Engineer: The target is a YhcH/YjgK/YiaL family protein from Paenibacillus: MMLGWLADASGRTEYAGIEEALAALKSLAADDWPEGKTVIDGDRLYATVMKATGKLADGLPAEAHERYIDVHLLLEGEETIGWSPRREPIPLVKPYDEETDYLLAAPASDEVMLQLSPGMFAAFYPWDLHRPGLGEGGALRKAVVKLRIDN

The starting nanobody, numbered sequentially along its chain, is: QVQLQESGGGSVQAGGSLTLSCAASGYTFRELVIGWFRQAPGKENEGVAAILVRYNYTTYADSVKGRFTISRDNAKDTVYLRMNSLKPEDTAIYYCASGKPRPGFINLFEYWGQGTQVTVSS

Here is the predicted structure of the unmutated complex.
Amino acid sequence: MMLGWLADASGRTEYAGIEEALAALKSLAADDWPEGKTVIDGDRLYATVMKATGKLADGLPAEAHERYIDVHLLLEGEETIGWSPRREPIPLVKPYDEETDYLLAAPASDEVMLQLSPGMFAAFYPWDLHRPGLGEGGALRKAVVKLRIDN
Amino acid sequence: QVQLQESGGGSVQAGGSLTLSCAASGYTFRELVIGWFRQAPGKENEGVAAILVRYNYTTYADSVKGRFTISRDNAKDTVYLRMNSLKPEDTAIYYCASGKPRPGFINLFEYWGQGTQVTVSS
Repeated sequence: MMLGWLADASGRTEYAGIEEALAALKSLAADDWPEGKTVIDGDRLYATVMKATGKLADGLPAEAHERYIDVHLLLEGEETIGWSPRREPIPLVKPYDEETDYLLAAPASDEVMLQLSPGMFAAFYPWDLHRPGLGEGGALRKAVVKLRIDN
Repeated sequence: QVQLQESGGGSVQAGGSLTLSCAASGYTFRELVIGWFRQAPGKENEGVAAILVRYNYTTYADSVKGRFTISRDNAKDTVYLRMNSLKPEDTAIYYCASGKPRPGFINLFEYWGQGTQVTVSS
């Protein structure tokens, strides 16, 4: 899991492995954040910009992926994302589905709350459980970049 | 596009019960997340309960746990909010909301109904 500011991310070695995802976010910023899915490189690299309202403080299950890195960027409003390490046994709500590349798990009791401000990003790898959309109510706008992990 | 239609609002005395309904259309019902949100006068919108329809996974705000129950009827493409032991502070406009669960957007709600008033008098 990585946490940072998009504006400060350029040239930093600690963000090695997600540079293409961060560059995609900067490209979307230059296009004024077009709503919906933007394909950058087939199914290897794409982004989705979405608005939402009415967050749930207790929230829904955590998610994990196996084939993609997620980079979440908050654009407007507030978002809390719950994070925990992926540990066996996983309390599955939804088993992993290869077509959609995600599983769902019941939240861990030792979950860490990541409070994002506009311009902050959080990157999640296959060993990260993350639970987006937590916190106080209200409107938010966010981008999620999916970057395929080469095998 | 997901379309949502609420019903079942009204007035009730404190300690009473109401059941709200949310009929969903325009997308596969079992692939939806559906939630109930409420807005009291002068307050922000707050989440009350939600259901991940396919898995019958439910969550509740602390303020309603033990009093409210969210449920699904797959035959009618409808979600219910059964509200028991109602208090005056439950008075609000109740909104049904929905999203399409997908990576990164599981707990985010994009589509909203028009709202239904619930009034709980002392």

Analyst: All structures and outcomes here come from a prediction model, so real binding may differ.

Engineer: What happens in CDR3 with I to Y at position 106, L to V at 108 and E to M at 110?

Analyst: Predicted binding is weaker. Tyrosine adds a hydrogen bond to target Y102, but the shorter valine keeps only target A52, losing M50 and L140. Position 110 also leaves M50, and binder F109 loses its backbone bond to target T53. These losses may outweigh the gain.

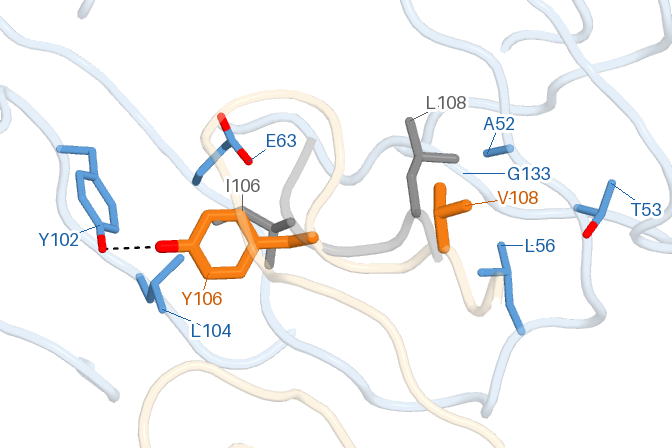
L to V at 108 and I to Y at 106 near target A52 and Y102, with old side chains gray, new ones orange and target residues blue. Dashes in these pictures mark polar contacts in a single prediction; some don't hold up in repeat predictions, and the text doesn't count them.

Engineer: And Y to F at position 55, in CDR2, with N to D at 107?

Analyst: This mutant ranks lower. Phenylalanine still touches target K94, while aspartate leaves target G59 and L60 and moves its hydrogen bond from the backbone of P132 to G133. A charge may suit these loops poorly, though neither substitution is isolated.

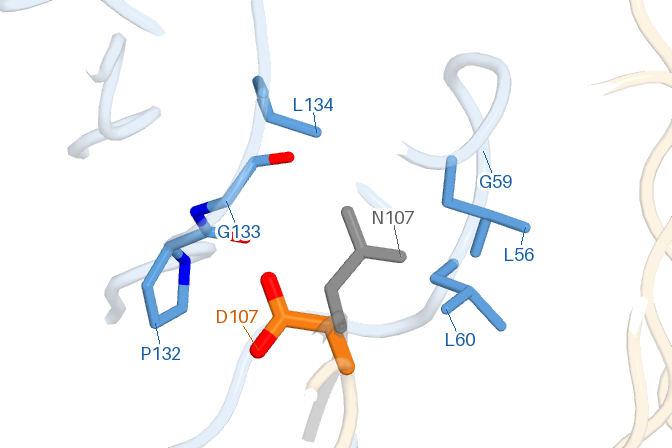
N to D at 107 near target L60, P132 and G133.

Engineer: What about F to I at position 109?

Analyst: Predicted binding is stronger, and this becomes the baseline. Isoleucine retains contact with target T53 and L56, adds a backbone hydrogen bond with G54 and lies against G54 and K55. Binder N107 also gains bonds to the backbone of target L56. The smaller side chain probably lets CDR3 settle along this loop.

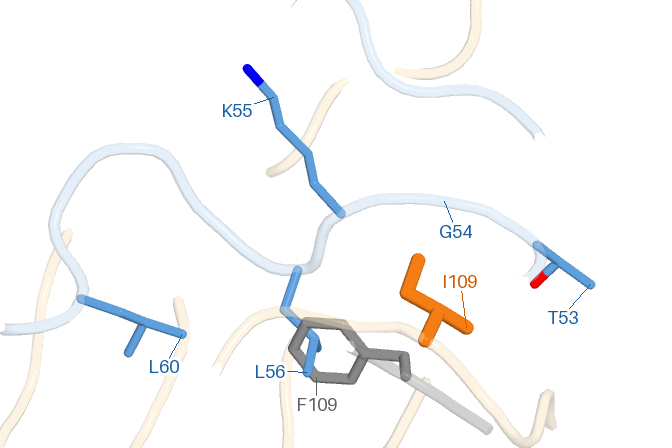
F to I at 109 beside target T53 through L56.

Engineer: And I to L at position 106?

Analyst: It ranks about the same, so isoleucine stays. The side chain trades target L104 for P61, apparently an even exchange of hydrophobic contact.

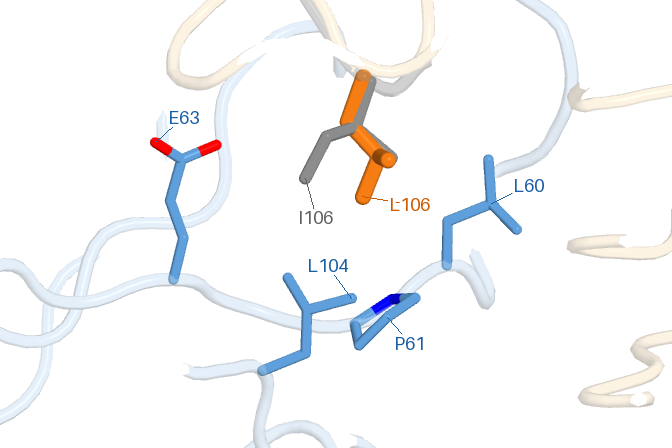
I to L at 106 near target P61 and L104.

Engineer: How does Y to W at position 57 fare with P to G at 103?

Analyst: Predicted binding is much weaker. In CDR2, tryptophan reaches target A106 but gives up L60 and the hydrogen bond to G59. Glycine only grazes target Y102, where proline rests, and may loosen CDR3.

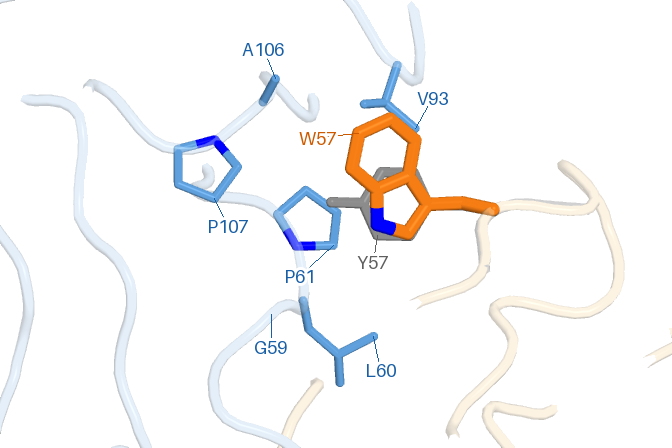
Y to W at 57 near target P61, V93 and A106.

Engineer: What about S to T at position 98, R to K at 102 and G to E at 104?

Analyst: The rank is essentially unchanged, and the baseline stays. Glutamate forms a salt bridge with target K146 and a hydrogen bond to H65, but sits near the acidic E63 and D70. Lysine loses arginine's contact with target M50. Gains and penalties may cancel.

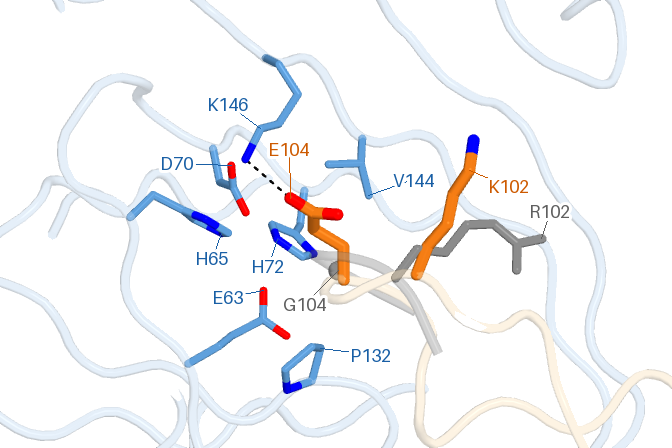
G to E at 104 and R to K at 102, with target E63, D70 and K146.

Engineer: And P to G at position 103, I to L at 106 and L to F at 108?

Analyst: That combination ranks lower. Phenylalanine extends beyond target M50 and A52 to P132, G133, L140 and K142, but positions 103 and 106 lose their hold on target Y102 and L104.

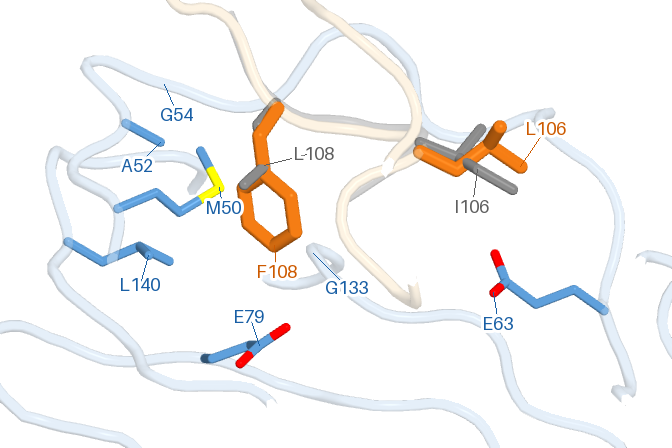
L to F at 108 and I to L at 106, with target A52, E63 and L140.

Engineer: What if Y to W at position 57 accompanies L to F at 108?

Analyst: Predicted binding stays about level, and neither is kept. Tryptophan swaps target L60 for A106, while phenylalanine adds target K55, G133, L140 and K142. The wider contact brings no evident benefit.

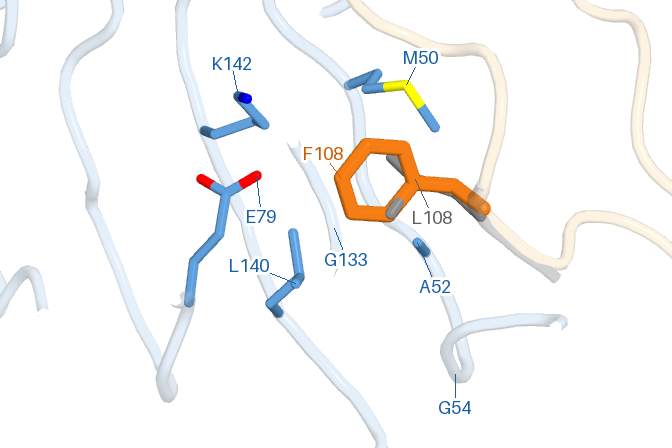
L to F at 108 near target M50, A52 and L140.

Engineer: How about P to H at position 103 with I to D at 109?

Analyst: It ranks far lower. Histidine leaves target Y102, and aspartate bonds to target T53 but abandons G54, K55 and L56. The nanobody shifts, separating its V33 from target L56 and L60.

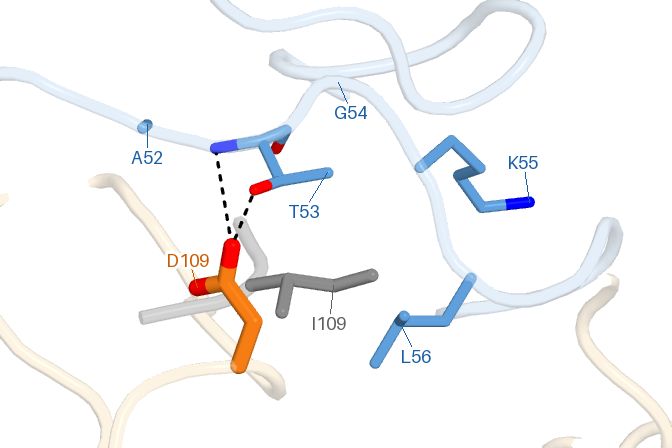
I to D at 109 beside target T53 and L56.

Engineer: What does P to G at position 103 do alone?

Analyst: It makes predicted binding weaker. Packing against target Y102 disappears, leaving only glancing contacts. Proline probably supplies both a surface for that ring and stiffness for the loop.

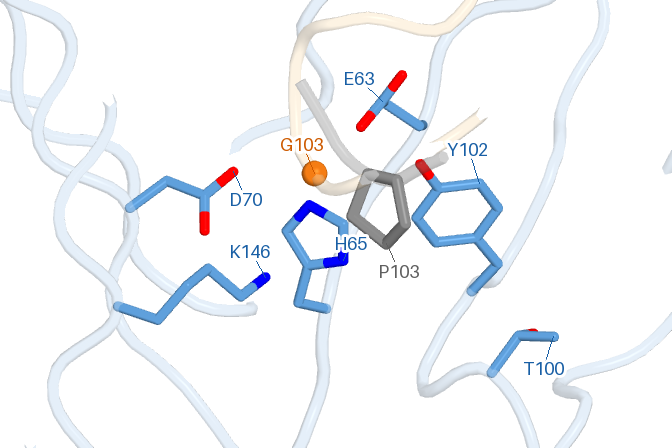
P to G at 103 near target H65 and Y102.

Engineer: And Y to W at position 55 with A to Y at 97?

Analyst: This mutant ranks much lower. Tryptophan trades target V93 for L104, and the new tyrosine only brushes target A57. Binder V33 loses target L56, as does the backbone of binder N107. Added bulk at either site may disturb the fit.

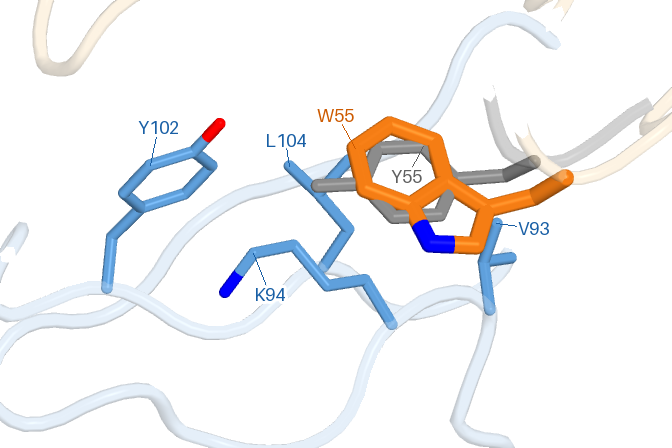
Y to W at 55 near target V93, K94 and L104.

Engineer: What about I to D at position 109 by itself?

Analyst: Predicted binding is far weaker. Aspartate again bonds to target T53 and loses G54 through L56, and the nanobody moves. This substitution is enough for a large drop, suggesting that polar bonds cannot replace hydrophobic packing here.

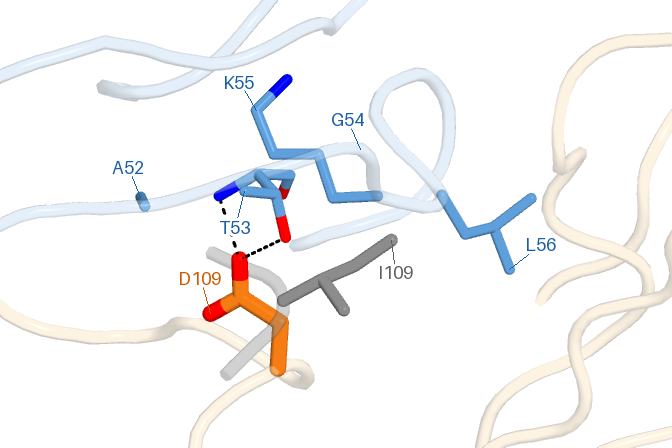
I to D at 109 near target T53, G54 and K55.

Engineer: And E to D at position 31, G to A at 99 and L to F at 108?

Analyst: The mutant ranks higher, so all three enter the baseline. Phenylalanine keeps target A52 and exchanges M50 for G133 and L140. Binder D31, in CDR1, and A99 make no lasting target contact. Since earlier mutants with F108 show no gain, these two may help indirectly, perhaps through loop shape.

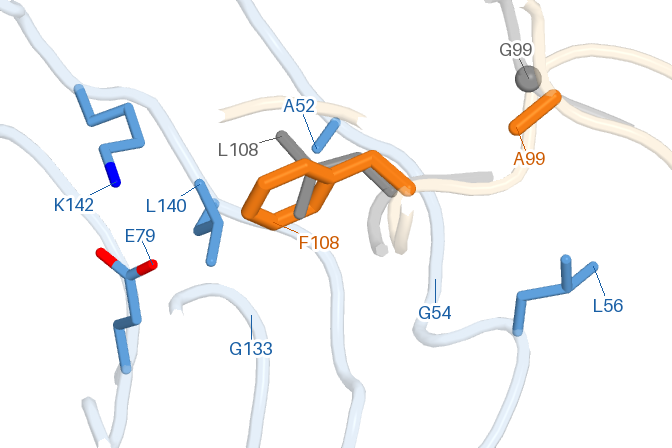
L to F at 108 and G to A at 99, with target A52, L56 and G133.

Engineer: What does Y to W at position 57 do on this baseline?

Analyst: Predicted binding is weaker. The larger ring keeps the bond to target G59 and gains A106 and P107, but loses L60. The contacts alone don't explain the drop.

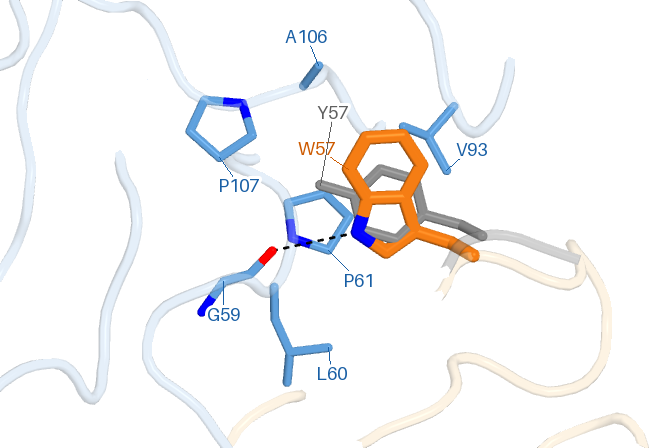
Y to W at 57 near target G59, L60 and P107.

Engineer: How about Y to L at position 55 with T to H at 59?

Analyst: That pair ranks far lower. Leucine loses target V93, while histidine adds target A57. Binder V33 and Y57 both come away from target L60, which may matter more than the added contact.

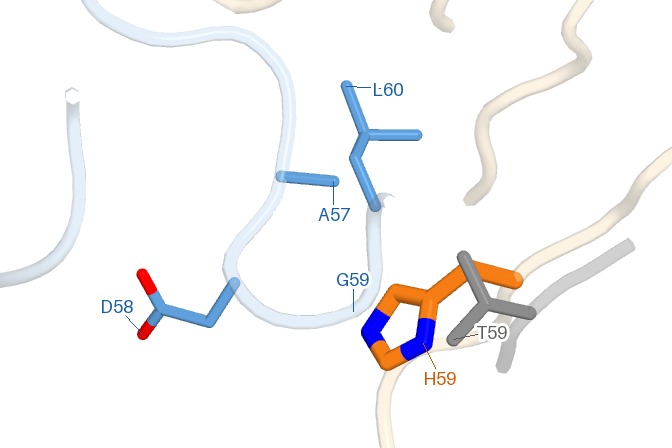
T to H at 59 beside target A57, G59 and L60.

Engineer: And Y to R at position 55, Y to A at 57 and F to Y at 105?

Analyst: Predicted binding is much weaker, and the nanobody cannot be placed reliably. In the baseline, the tyrosines cover target L60, P61, V93 and K94, and phenylalanine meets target M50 and V144. Losing the CDR2 rings is a plausible cause, but the new contacts are unknown.

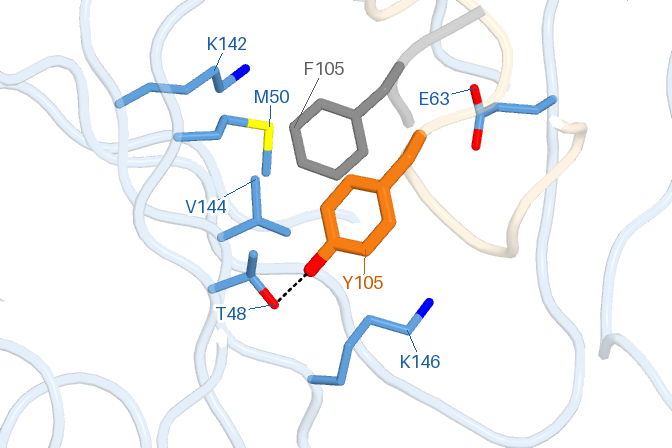
F to Y at 105, with target M50 and V144.

Engineer: What about Y to F at position 55 with N to L at 107?

Analyst: It ranks lower. Phenylalanine loses target V93. Leucine touches target K55 and P61 but forfeits asparagine's hydrogen bonds to the backbone of L56, A57 and G133. That suggests the amide matters, although both replacements of N107 come paired with binder F55.

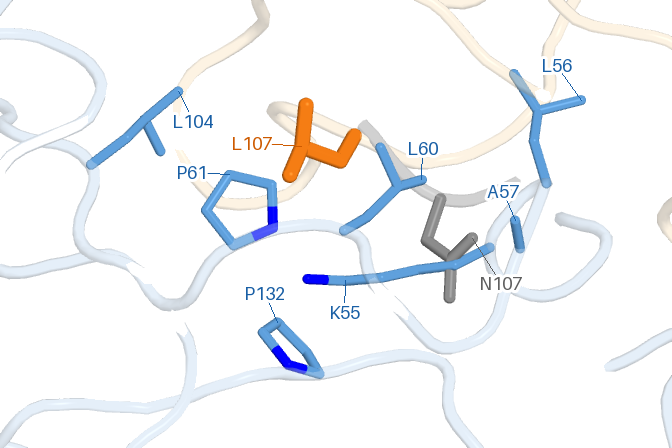
N to L at 107 near target K55, L56 and P61.

Engineer: And Y to W at position 57 with P to L at 101?

Analyst: Predicted binding is stronger, and both are kept. Tryptophan lies against target G59, P61, V93, A106 and P107, without tyrosine's hydrogen bond or L60 contact. Leucine just brushes target Y102 and L104, where proline has no stable contact. Because tryptophan alone ranks lower on the same baseline, the substitution at 101 makes the difference, perhaps by letting CDR3 adjust.

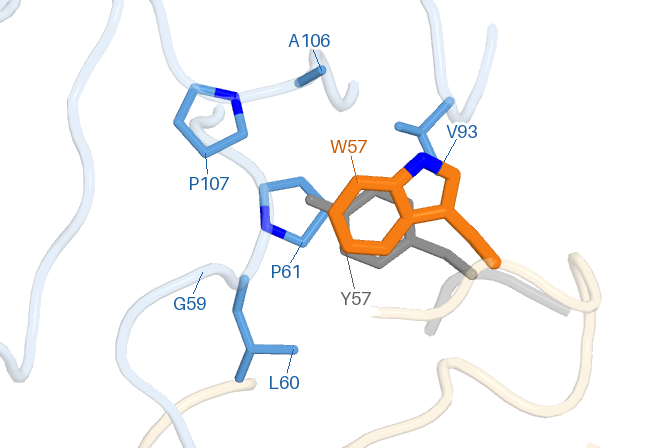
Y to W at 57 among target P61, V93, A106 and P107.

Engineer: Which design is best overall?

Analyst: This last one, which ranks far higher than the start and carries D31, W57, A99, L101, F108 and I109: QVQLQESGGGSVQAGGSLTLSCAASGYTFRDLVIGWFRQAPGKENEGVAAILVRYNWTTYADSVKGRFTISRDNAKDTVYLRMNSLKPEDTAIYYCASAKLRPGFINFIEYWGQGTQVTVSS

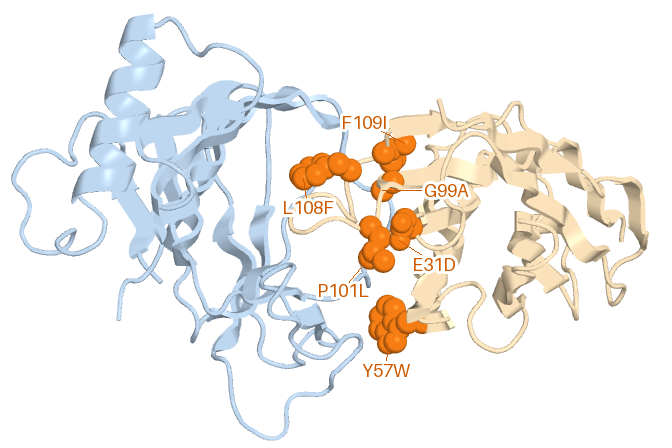
The final complex, with the target pale blue, the binder pale orange and substituted side chains as orange spheres.

Engineer: What does this target want from a binder?

Analyst: The predictions favor a CDR3 fitted closely along target T53 to L60. That means hydrophobic isoleucine at binder position 109, with its backbone bonded to the target, and probably a neutral amide at 107. Proline is favored at 103, against target Y102. Phenylalanine at 108 suits target A52 and G133 in some combinations, and 106 accepts isoleucine or leucine.

In the confidently modelled final interface, binder F105 covers target M50, binder V33 and F37 meet target L56, and aromatic rings at 55 and 57 cover target K94, P61 and V93. Tryptophan at 57 comes out ahead only alongside binder L101.

The predictions disfavor aspartate at 109, glycine at 103 and, less certainly, replacing binder Y55 or N107. Mutants that pull binder V33 away from target L56 or L60 consistently rank lower, even when they gain contacts elsewhere.